User: The target is the polymerase nucleotidyl transferase domain-containing protein from unclassified Deltaproteobacteria, possibly one domain of it.
Target sequence: MAPTKIRKIVEKFKVGLRKAGFPPVRVYLFGSHARNEARRDSDIDICLVSREFKRHKERYRSEAVYIAFRTDPSIQLVLADPEEFKSNRLSPLFSRIRKEAIAA
Starting nanobody, numbered sequentially: QVQLQESGGGLVQAGGSLRLSCAASGSVSDPDVLGWYRQAPGKEREFVAGIRNKDITSYADSVKGRFTISRDNDTVYLQMNSLKPEDTAVYYCAAMRPEGETPYLTEVYWGQGTQVTVSS

Structure prediction before any mutation:
């Protein structure tokens, strides 16, 4: 279970995405916070999944990074379209995310 | 590997101005976002201003109209006018960019901080 502080940060980030006009995204917490192994200085690893990331991923990444930056600087982002998210071919990263991620 | 170097801090009287700058060097090139956070004694580090690309800016409500962020290549500036004692803090430069060969990740780099002290 993620601490209350982390949940508040993730919610603030999701609000920021909506205010910026982001398309609907699935939001997953992964990494040490999802494994309950986080330390005080651990990154907040967030994966965003949307069909819209197929066409304009770099624009959406740039916007999301900016929103993350002003929300909490510990946020690190991974953006994927649904096919990338389910694929075992692209990298071990997505296999790890799928195994440990908590829907947020 | 990545170095951010702040400069321009110092002591100034209330109502005065300072201009902070931050140069990125090493492996940080063309960061997606550059900006400033600050931390006063006994308080949490707080967002001050950020710039995406060269022209998309955001400011904390407490500094709007008084502070201006700008960027020239890999150098970011914070012009601070009409300074108040409550602006006293260590100011940190920050940069975010995609990490190396993994285009799906971002990484945040921090400077070491520069002290700004505003006397009344």
């Amino acid at each position: 279970m993620a601490p209350t502080k982390i949940r508040k940060i993730v919610e603030k980030f999701k609000v920021g995405l909506r205010k910026a006009g982001f398309p609907p995204v699935r939001v997953y917490l992964f990494g040490s916070h999802a494994r309950n192994e986080a330390r005080r200085d651990s990154d907040i690893d967030i994966c965003l999944v949307s069909r819209e990331f197929k066409r304009h991923k770099e624009r959406y990444r740039s916007e999301a990074v900016y929103i993350a930056f002003r929300t909490d600087p510990s946020i690190q982002l991974v953006l994927a379209d649904p096919e990338e998210f389910k694929s075992n071919r692209l990298s071990p990263l997505f296999s790890r995310i799928r195994k440990e991620a908590i829907a947020a | 590997q990545v170095q951010l170097q702040e400069s321009g801090g110092g002591l100034v009287q209330a109502g005065g101005s300072l201009r902070l700058s931050c140069a990125a060097s090493g492996s940080v090139s063309d960061p997606d976002v550059l900006g400033w956070y600050r931390q006063a004694p006994g308080k949490e580090r707080e967002f001050v201003a950020g710039i995406r690309n060269k022209d998309i800016t955001s400011y904390a409500d407490s500094v709007k109209g008084r502070f201006t962020i700008s960027r020239d290549n890999d150098t970011v500036y914070l012009q601070m006018n009409s300074l108040k004692p409550e602006d006293t803090a260590v100011y940190y430069c920050a940069a975010m960019r995609p990490e190396g060969e993994t285009p799906y990740l971002t990484e945040v780099y921090w400077g070491q901080g520069t002290q700004v002290t505003v006397s009344s």
All structures and outcomes here are computed, not measured: each reported effect rests on an interface score from a structure prediction model. Round one puts valine in place of Thr106, in CDR3. Which way does binding move?

Reply: Thr106 has no contacts to report, because the prediction doesn't settle on where the starting nanobody sits. Predicted binding shows no directional change, and the working design keeps Thr106. The pose stays unsettled with valine, so contacts can't explain the result. The two side chains are similar in size, which may be why little shifts.

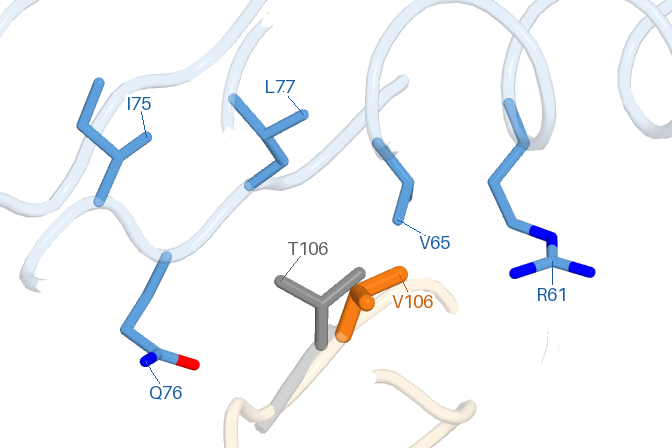
Valine in place of the binder's Thr106, with the old side chain in gray, the new one in orange and the target's Arg61, Val65, Ile75, Gln76 and Leu77 in blue. These views use one predicted model apiece and draw its polar contacts as dashes; a bond that most other predictions lack is treated as absent in the text.

User: Next is glutamine in place of Arg52, in CDR2. Is that a downgrade from the working design?

Reply: Arg52 has no dependable contacts either, since the pose is still unresolved. The change is no downgrade, but essentially a lateral move in the predictions, and Arg52 stays. Glutamine gives up the positive charge while remaining polar. With no settled pose on either side, the contacts can't say why that costs nothing.

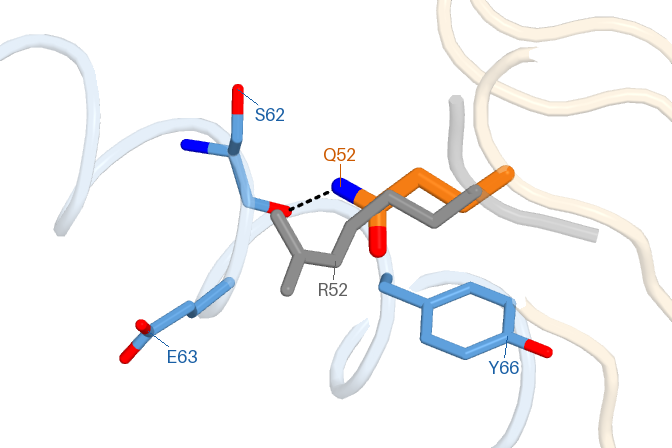
Glutamine in place of the binder's Arg52, near the target's Ser62, Glu63 and Tyr66.

User: Suppose the working design acquires tryptophan in place of Ser58, also in CDR2. Where would binding go?

Reply: Ser58 is a small polar residue whose contacts can't yet be read. Binding would most likely go downward, by a plain margin in the predictions, so serine stays. Tryptophan gains no settled position against the target. Its bulk is a plausible cause, though no contact confirms it.

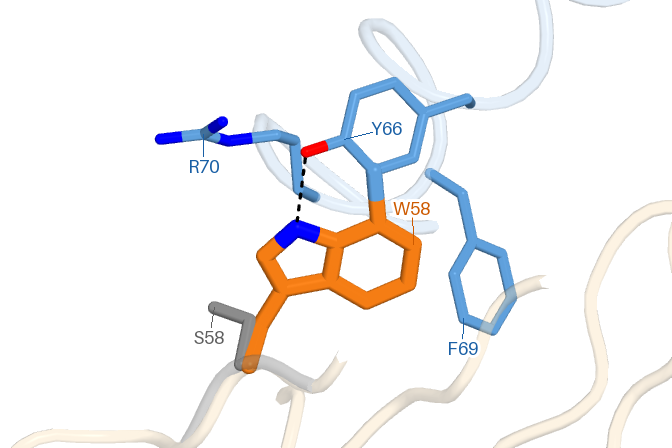
Tryptophan in place of the binder's Ser58, with the old binder laid onto the new pose and the target's Tyr66, Phe69 and Arg70 drawn.

User: The next round has alanine in place of Thr102, in CDR3. What direction does binding take?

Reply: As before, no trustworthy contact can be named for Thr102. Predicted binding holds level, and the working design is unchanged. Alanine removes a hydroxyl group and leaves the pose as unclear as it was. In this context the hydroxyl seems to matter little, but that is a weak inference without a pose.

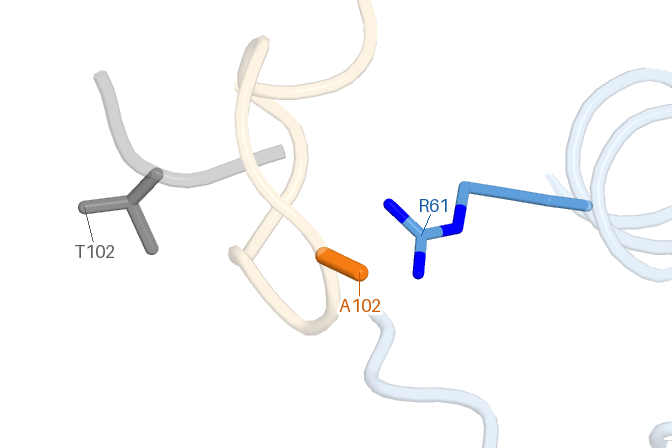
Alanine in place of the binder's Thr102, with the old binder laid onto the new pose and the target's Arg61 drawn.

User: And leucine in place of Ile51, in CDR2: should it count as a downgrade?

Reply: Ile51 is nonpolar, again with no contacts that can be relied on. The variant is modelled as a sideways step, neither better nor worse, and Ile51 remains. Leucine doesn't bring the pose into focus. The two residues match in size and greasiness, which probably explains the flat result.

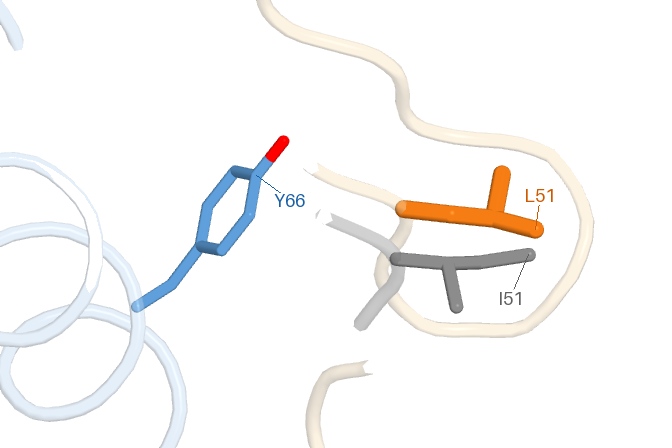
Leucine in place of the binder's Ile51, near the target's Tyr66.

User: If the working design takes arginine in place of Leu34, in CDR1, which way would binding head?

Reply: Leu34 starts with no readable contacts, like its neighbors. Upward, most likely: the predicted gain is plain, and the working design now carries Arg34. Contacts can now be named across the interface, yet Arg34 itself makes only a light one, with the target's Phe69. That is too little to explain the improvement.

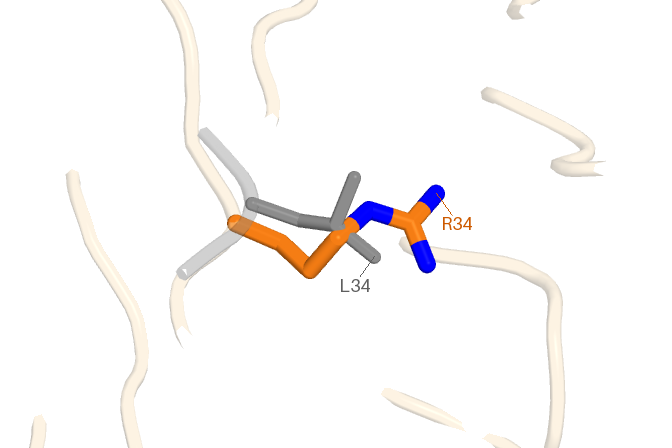
Arginine in place of the binder's Leu34, with no target residue close enough to be drawn.

User: The next round combines three changes: aspartate in place of Val33, phenylalanine in place of Ser58 and isoleucine in place of Pro103. Does binding rise or fall?

Reply: In the working design, Val33 nestles against the target's Val65, Tyr66 and Phe69. Ser58 hydrogen-bonds Tyr66 through its own backbone, and Pro103 lightly meets Val78, Ser91, Leu93 and Phe94. Predicted binding deteriorates plainly, so all three residues stay. The pose becomes unreadable. A charged aspartate suits that nonpolar patch poorly, which may contribute, but the three effects can't be separated.

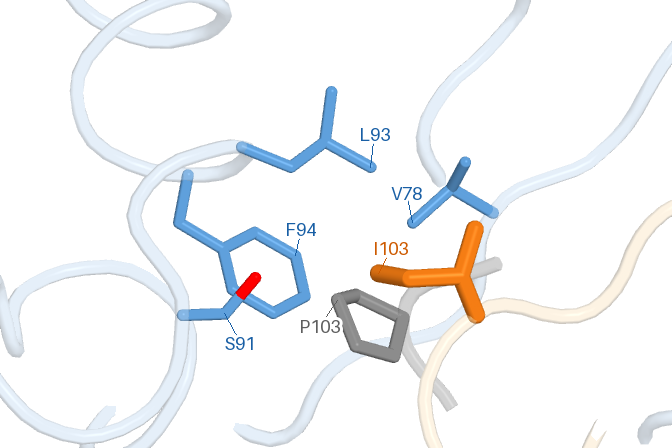
Isoleucine in place of the binder's Pro103, near the target's Val78, Ser91, Leu93 and Phe94.

User: Another trio: isoleucine in place of Gly35, isoleucine in place of Thr57 and phenylalanine in place of Leu105. Is this a downgrade?

Reply: Gly35 grazes the target's Phe69, Thr57 grazes its Tyr66, and Leu105 sits firmly against its Val78. Yes, the trio is a predicted downgrade, of plain size, and none of it is kept. No reliable contacts remain. All three changes add bulk, a possible cause, but nothing here shows which one matters.

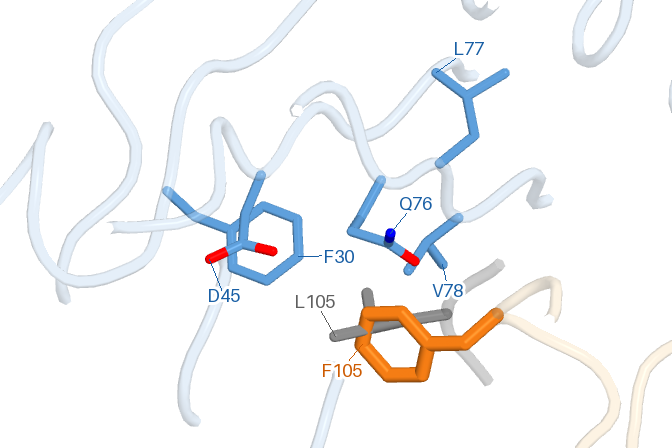
Phenylalanine in place of the binder's Leu105, near the target's Phe30, Asp45, Gln76, Leu77 and Val78.

User: Say the working design acquires asparagine in place of Tyr104, in CDR3. Where does binding go?

Reply: At this stage Tyr104 has only slight contact with the target's Leu77 and Val78. Binding probably goes nowhere, so tyrosine stays. Asparagine makes similarly slight contacts, spread over Lys57, Arg61, Leu77, Val78 and Phe94. With so little resting on the side chain before or after, a flat prediction is unsurprising.

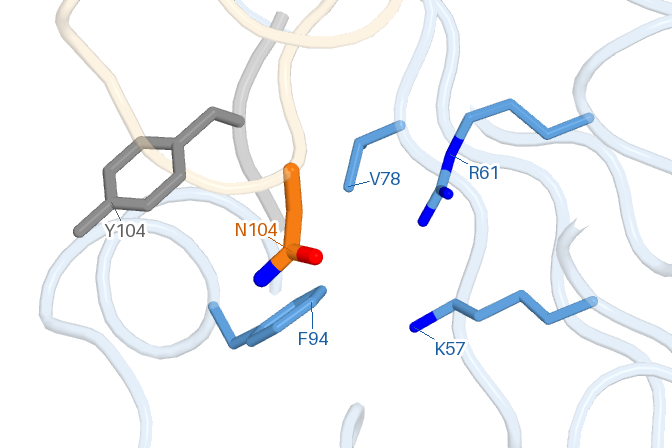
Asparagine in place of the binder's Tyr104, near the target's Lys57, Arg61, Val78 and Phe94.

User: Now asparagine in place of Pro103, next door. Which direction?

Reply: Pro103 still has its faint contacts with the target's Val78, Ser91, Leu93 and Phe94. The predictions show no movement either way, and proline is retained. Asparagine keeps only a faint touch on Val78. The lost contacts were weak to begin with, which may be why losing them costs nothing visible.

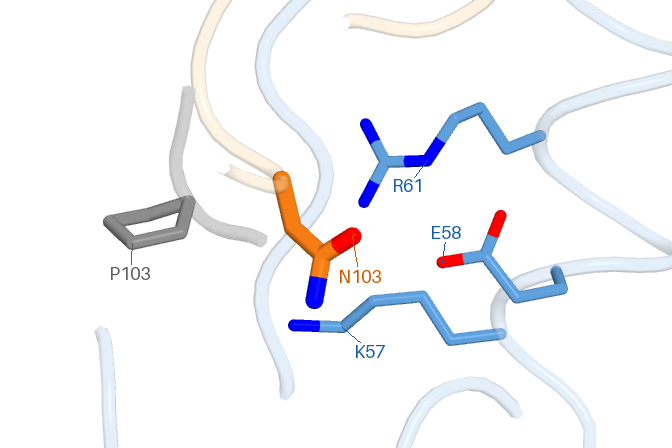
Asparagine in place of the binder's Pro103, with the old binder laid onto the new pose and the target's Lys57, Glu58 and Arg61 drawn.

User: Then comes arginine in place of Val108, near the end of CDR3. Is it a downgrade?

Reply: Val108 merely skims the target's Pro73 and Gln76. No, it is a predicted upgrade, and a plain one, so Arg108 joins Arg34 in the working design. Its side chain forms a salt bridge with the target's Asp43 and a hydrogen bond to the backbone of Pro73. Opposite charges probably help here, even though Val33 loses its hold on Val65 and Tyr37 its hold on Phe69.

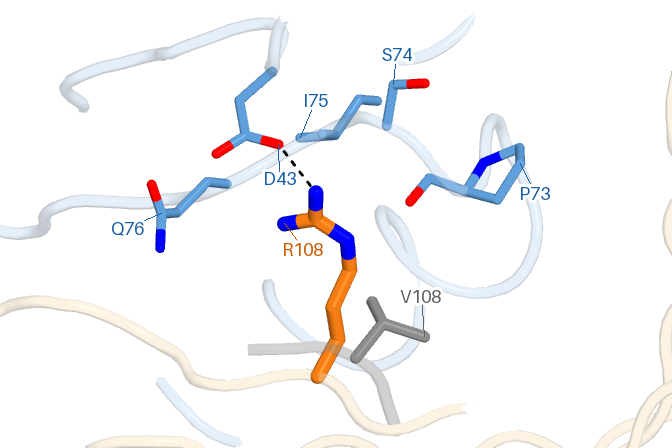
Arginine in place of the binder's Val108, near the target's Asp43, Pro73, Ser74, Ile75 and Gln76.

User: Suppose valine replaces Gly35, in CDR1, on its own. Which way would binding move?

Reply: Gly35 lies close to the target's Phe69 but touches it only lightly. Downward, most likely, and by a large predicted margin, so glycine stays. With valine the pose is no longer dependable. The likely reason is size: glycine has no side chain, and this spot seems to lack room for one.

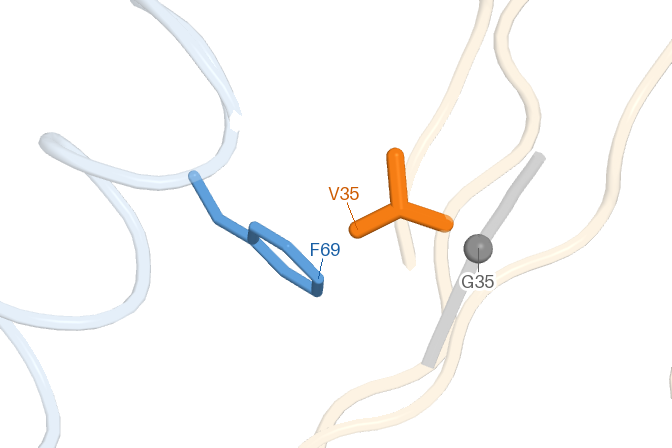
Valine in place of the binder's Gly35, near the target's Phe69.

User: Another glycine: arginine in place of Gly50, at the edge of CDR2. What happens to binding?

Reply: Gly50 uses its backbone to hydrogen-bond the target's Tyr66. Predicted binding deteriorates badly, and Gly50 is kept. The hydrogen bond can no longer be seen in any trustworthy pose. A long, charged side chain probably doesn't fit where there was none.

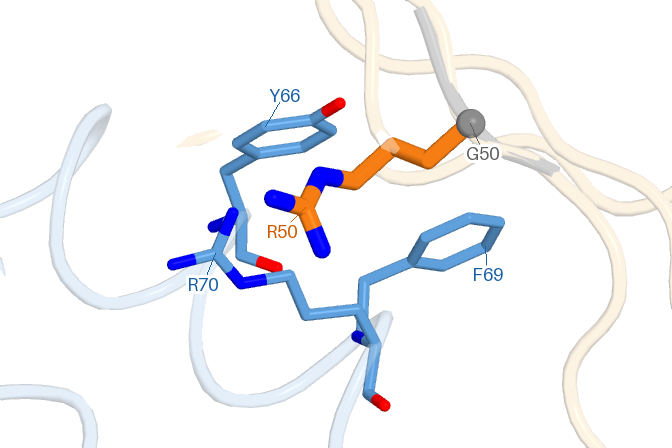
Arginine in place of the binder's Gly50, with the variant laid onto the earlier design's pose and the target's Tyr66, Phe69 and Arg70 drawn.

User: Isoleucine in place of Pro98, early in CDR3: a downgrade from the working design?

Reply: Pro98 rests against the target's Arg61. No, this is an upgrade, and the predicted gain is large, so Ile98 is carried forward. Ile98 keeps Arg61 and adds Val65, a nonpolar match that plausibly helps. Elsewhere, Tyr37 regains Phe69, Ile56 settles against Tyr66, and Thr102 reaches Leu90. In exchange, Ser58 loses a hydrogen bond to Arg70, Tyr104 loses Phe94, and Thr106 loses Val65.

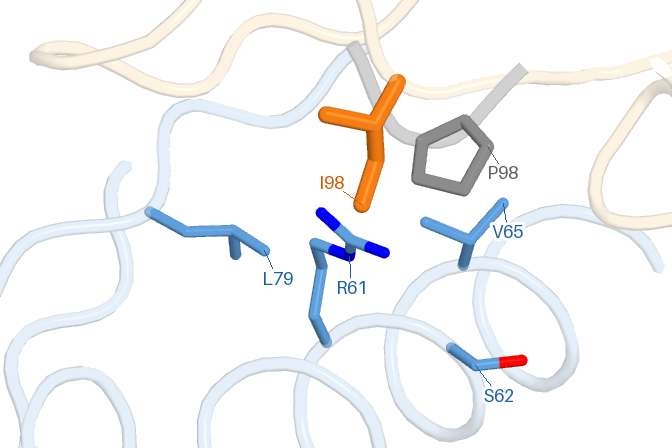
Isoleucine in place of the binder's Pro98, near the target's Arg61, Ser62, Val65 and Leu79.

User: Three changes together: threonine in place of Arg34, isoleucine in place of Thr57 and valine in place of Thr106. Where would binding go?

Reply: Arg34 and Thr57 only brush the target's Phe69 and Tyr66. Thr106 does more: it hydrogen-bonds Gln76, pairs backbone to backbone with Leu77, and also bonds that backbone through its side chain. Upward, most likely, by a plain margin, and all three changes are kept. Val106 holds the backbone pairing and now lies against both Val65 and Leu77, while Ile57 gains a backbone hydrogen bond to Tyr66. Thr34 still makes only light contact. Nonpolar contact at 106 may help, but the trio can't be untangled.

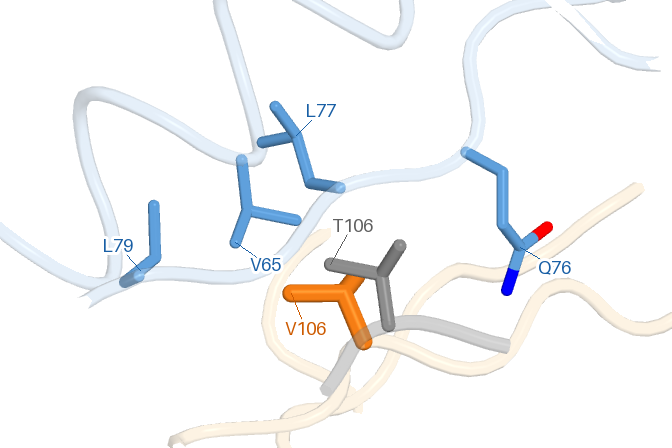
Valine in place of the binder's Thr106, near the target's Val65, Gln76, Leu77 and Leu79.

User: The next trio is valine in place of Gly100, asparagine in place of Tyr104 and arginine in place of Leu105. Which direction does binding take?

Reply: Gly100 has no lasting contact. Tyr104 now lies against the target's Lys54, Arg61 and Leu79 and pairs with Leu79's backbone, while Leu105 presses on Val78. Predicted binding drops sharply, and the working design stays as it was. Arg105 does gain a salt bridge with Asp43, and Asn104 a hydrogen bond to Arg61. Those may not repay the lost tyrosine and leucine contacts, though the blame can't be divided.

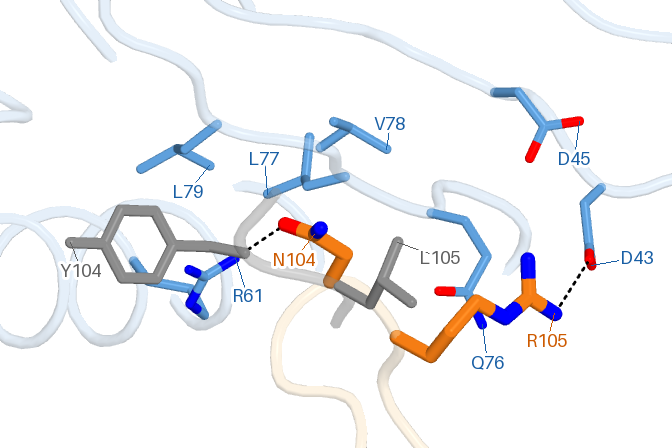
Asparagine in place of the binder's Tyr104 and arginine in place of its Leu105, near the target's Asp43, Asp45, Arg61, Gln76, Leu77, Val78 and Leu79.

User: What about asparagine in place of Thr102, together with the same asparagine at 104 and arginine at 105? Is that a downgrade?

Reply: Thr102 hydrogen-bonds the target's Glu84 and sits against Leu90; Tyr104 and Leu105 have the contacts just described. Yes, a plain predicted downgrade, so all three originals stay. Asn102 has no lasting contact, Asn104 again bonds Arg61, and Arg105 only skirts Asp43 and Gln76. Lost contact at all three positions fits the decline without singling out one.

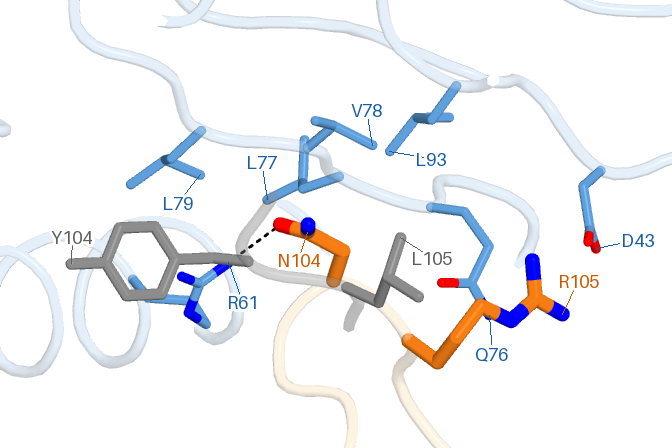
Asparagine in place of the binder's Tyr104 and arginine in place of its Leu105, near the target's Asp43, Arg61, Gln76, Leu77, Val78, Leu79 and Leu93.

User: If the working design takes alanine in place of Ser58, where would binding move?

Reply: Ser58 makes its backbone hydrogen bond to the target's Tyr66. Binding probably stays flat, and serine remains. Ala58 has just light contact with Tyr66 and Arg70. Both residues are small, and the serine's bond came from its backbone rather than its side chain, so the swap may change little.

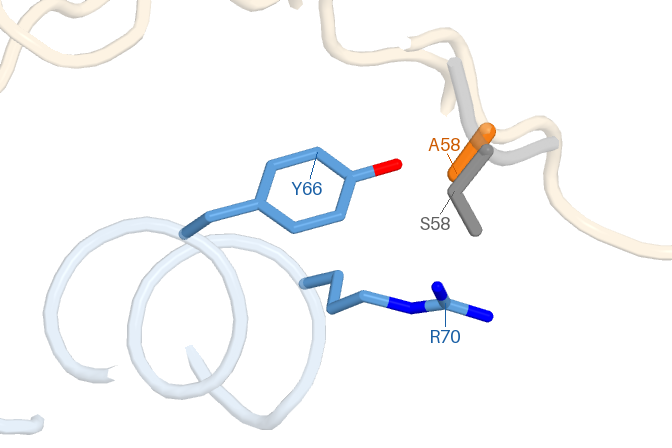
Alanine in place of the binder's Ser58, near the target's Tyr66 and Arg70.

User: Which design comes out best overall?

Reply: The one holding Thr34, Ile57, Ile98, Val106 and Arg108. It is predicted to bind far better than the start, with a confident modelled interface; whether it truly binds is unknown.
Final sequence: QVQLQESGGGLVQAGGSLRLSCAASGSVSDPDVTGWYRQAPGKEREFVAGIRNKDIISYADSVKGRFTISRDNDTVYLQMNSLKPEDTAVYYCAAMRIEGETPYLVERYWGQGTQVTVSS

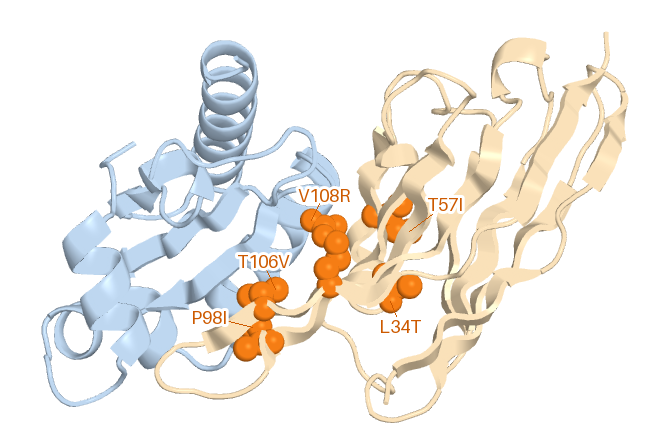
The whole final complex, with the target in pale blue, the binder in pale orange and the side chains that differ from the start as orange spheres.

User: So what does this target want from a binder?

Reply: The predictions favor a nonpolar center with polar contacts around it. Val33, Tyr37 and Phe47 of the binder gather around the target's Phe69, and Ile98 covers Val65 beside Arg61. Isoleucine at 98 has the clearest support, as a large gain from a single change.

In CDR3, the predictions favor Val106 against Val65 and Leu77, with its backbone paired to the target's strand. Valine was neutral alone in the starting design, however, and its later gain was shared. Tyr104 and Leu105 look worth keeping once they are well seated, though the evidence against asparagine and arginine there comes from combined changes, and asparagine at 104 was neutral earlier. Thr102 suits Glu84 and Leu90, with similar doubt.

At 108, arginine is favored over valine. In the final model its side chain hydrogen-bonds the backbones of Asp72, Pro73 and Ile75 rather than keeping the salt bridge to Asp43. At 34, arginine improved on leucine, and threonine arrived within a favorable trio; light contacts leave the reason open.

Above all, avoid bulk where the binder sits close. Keep glycine at 35 and 50, and a small residue at 58, where serine and alanine look equivalent and tryptophan does worse. Isoleucine at 57 appeared in one favorable trio and one unfavorable one, so its own value remains unsettled.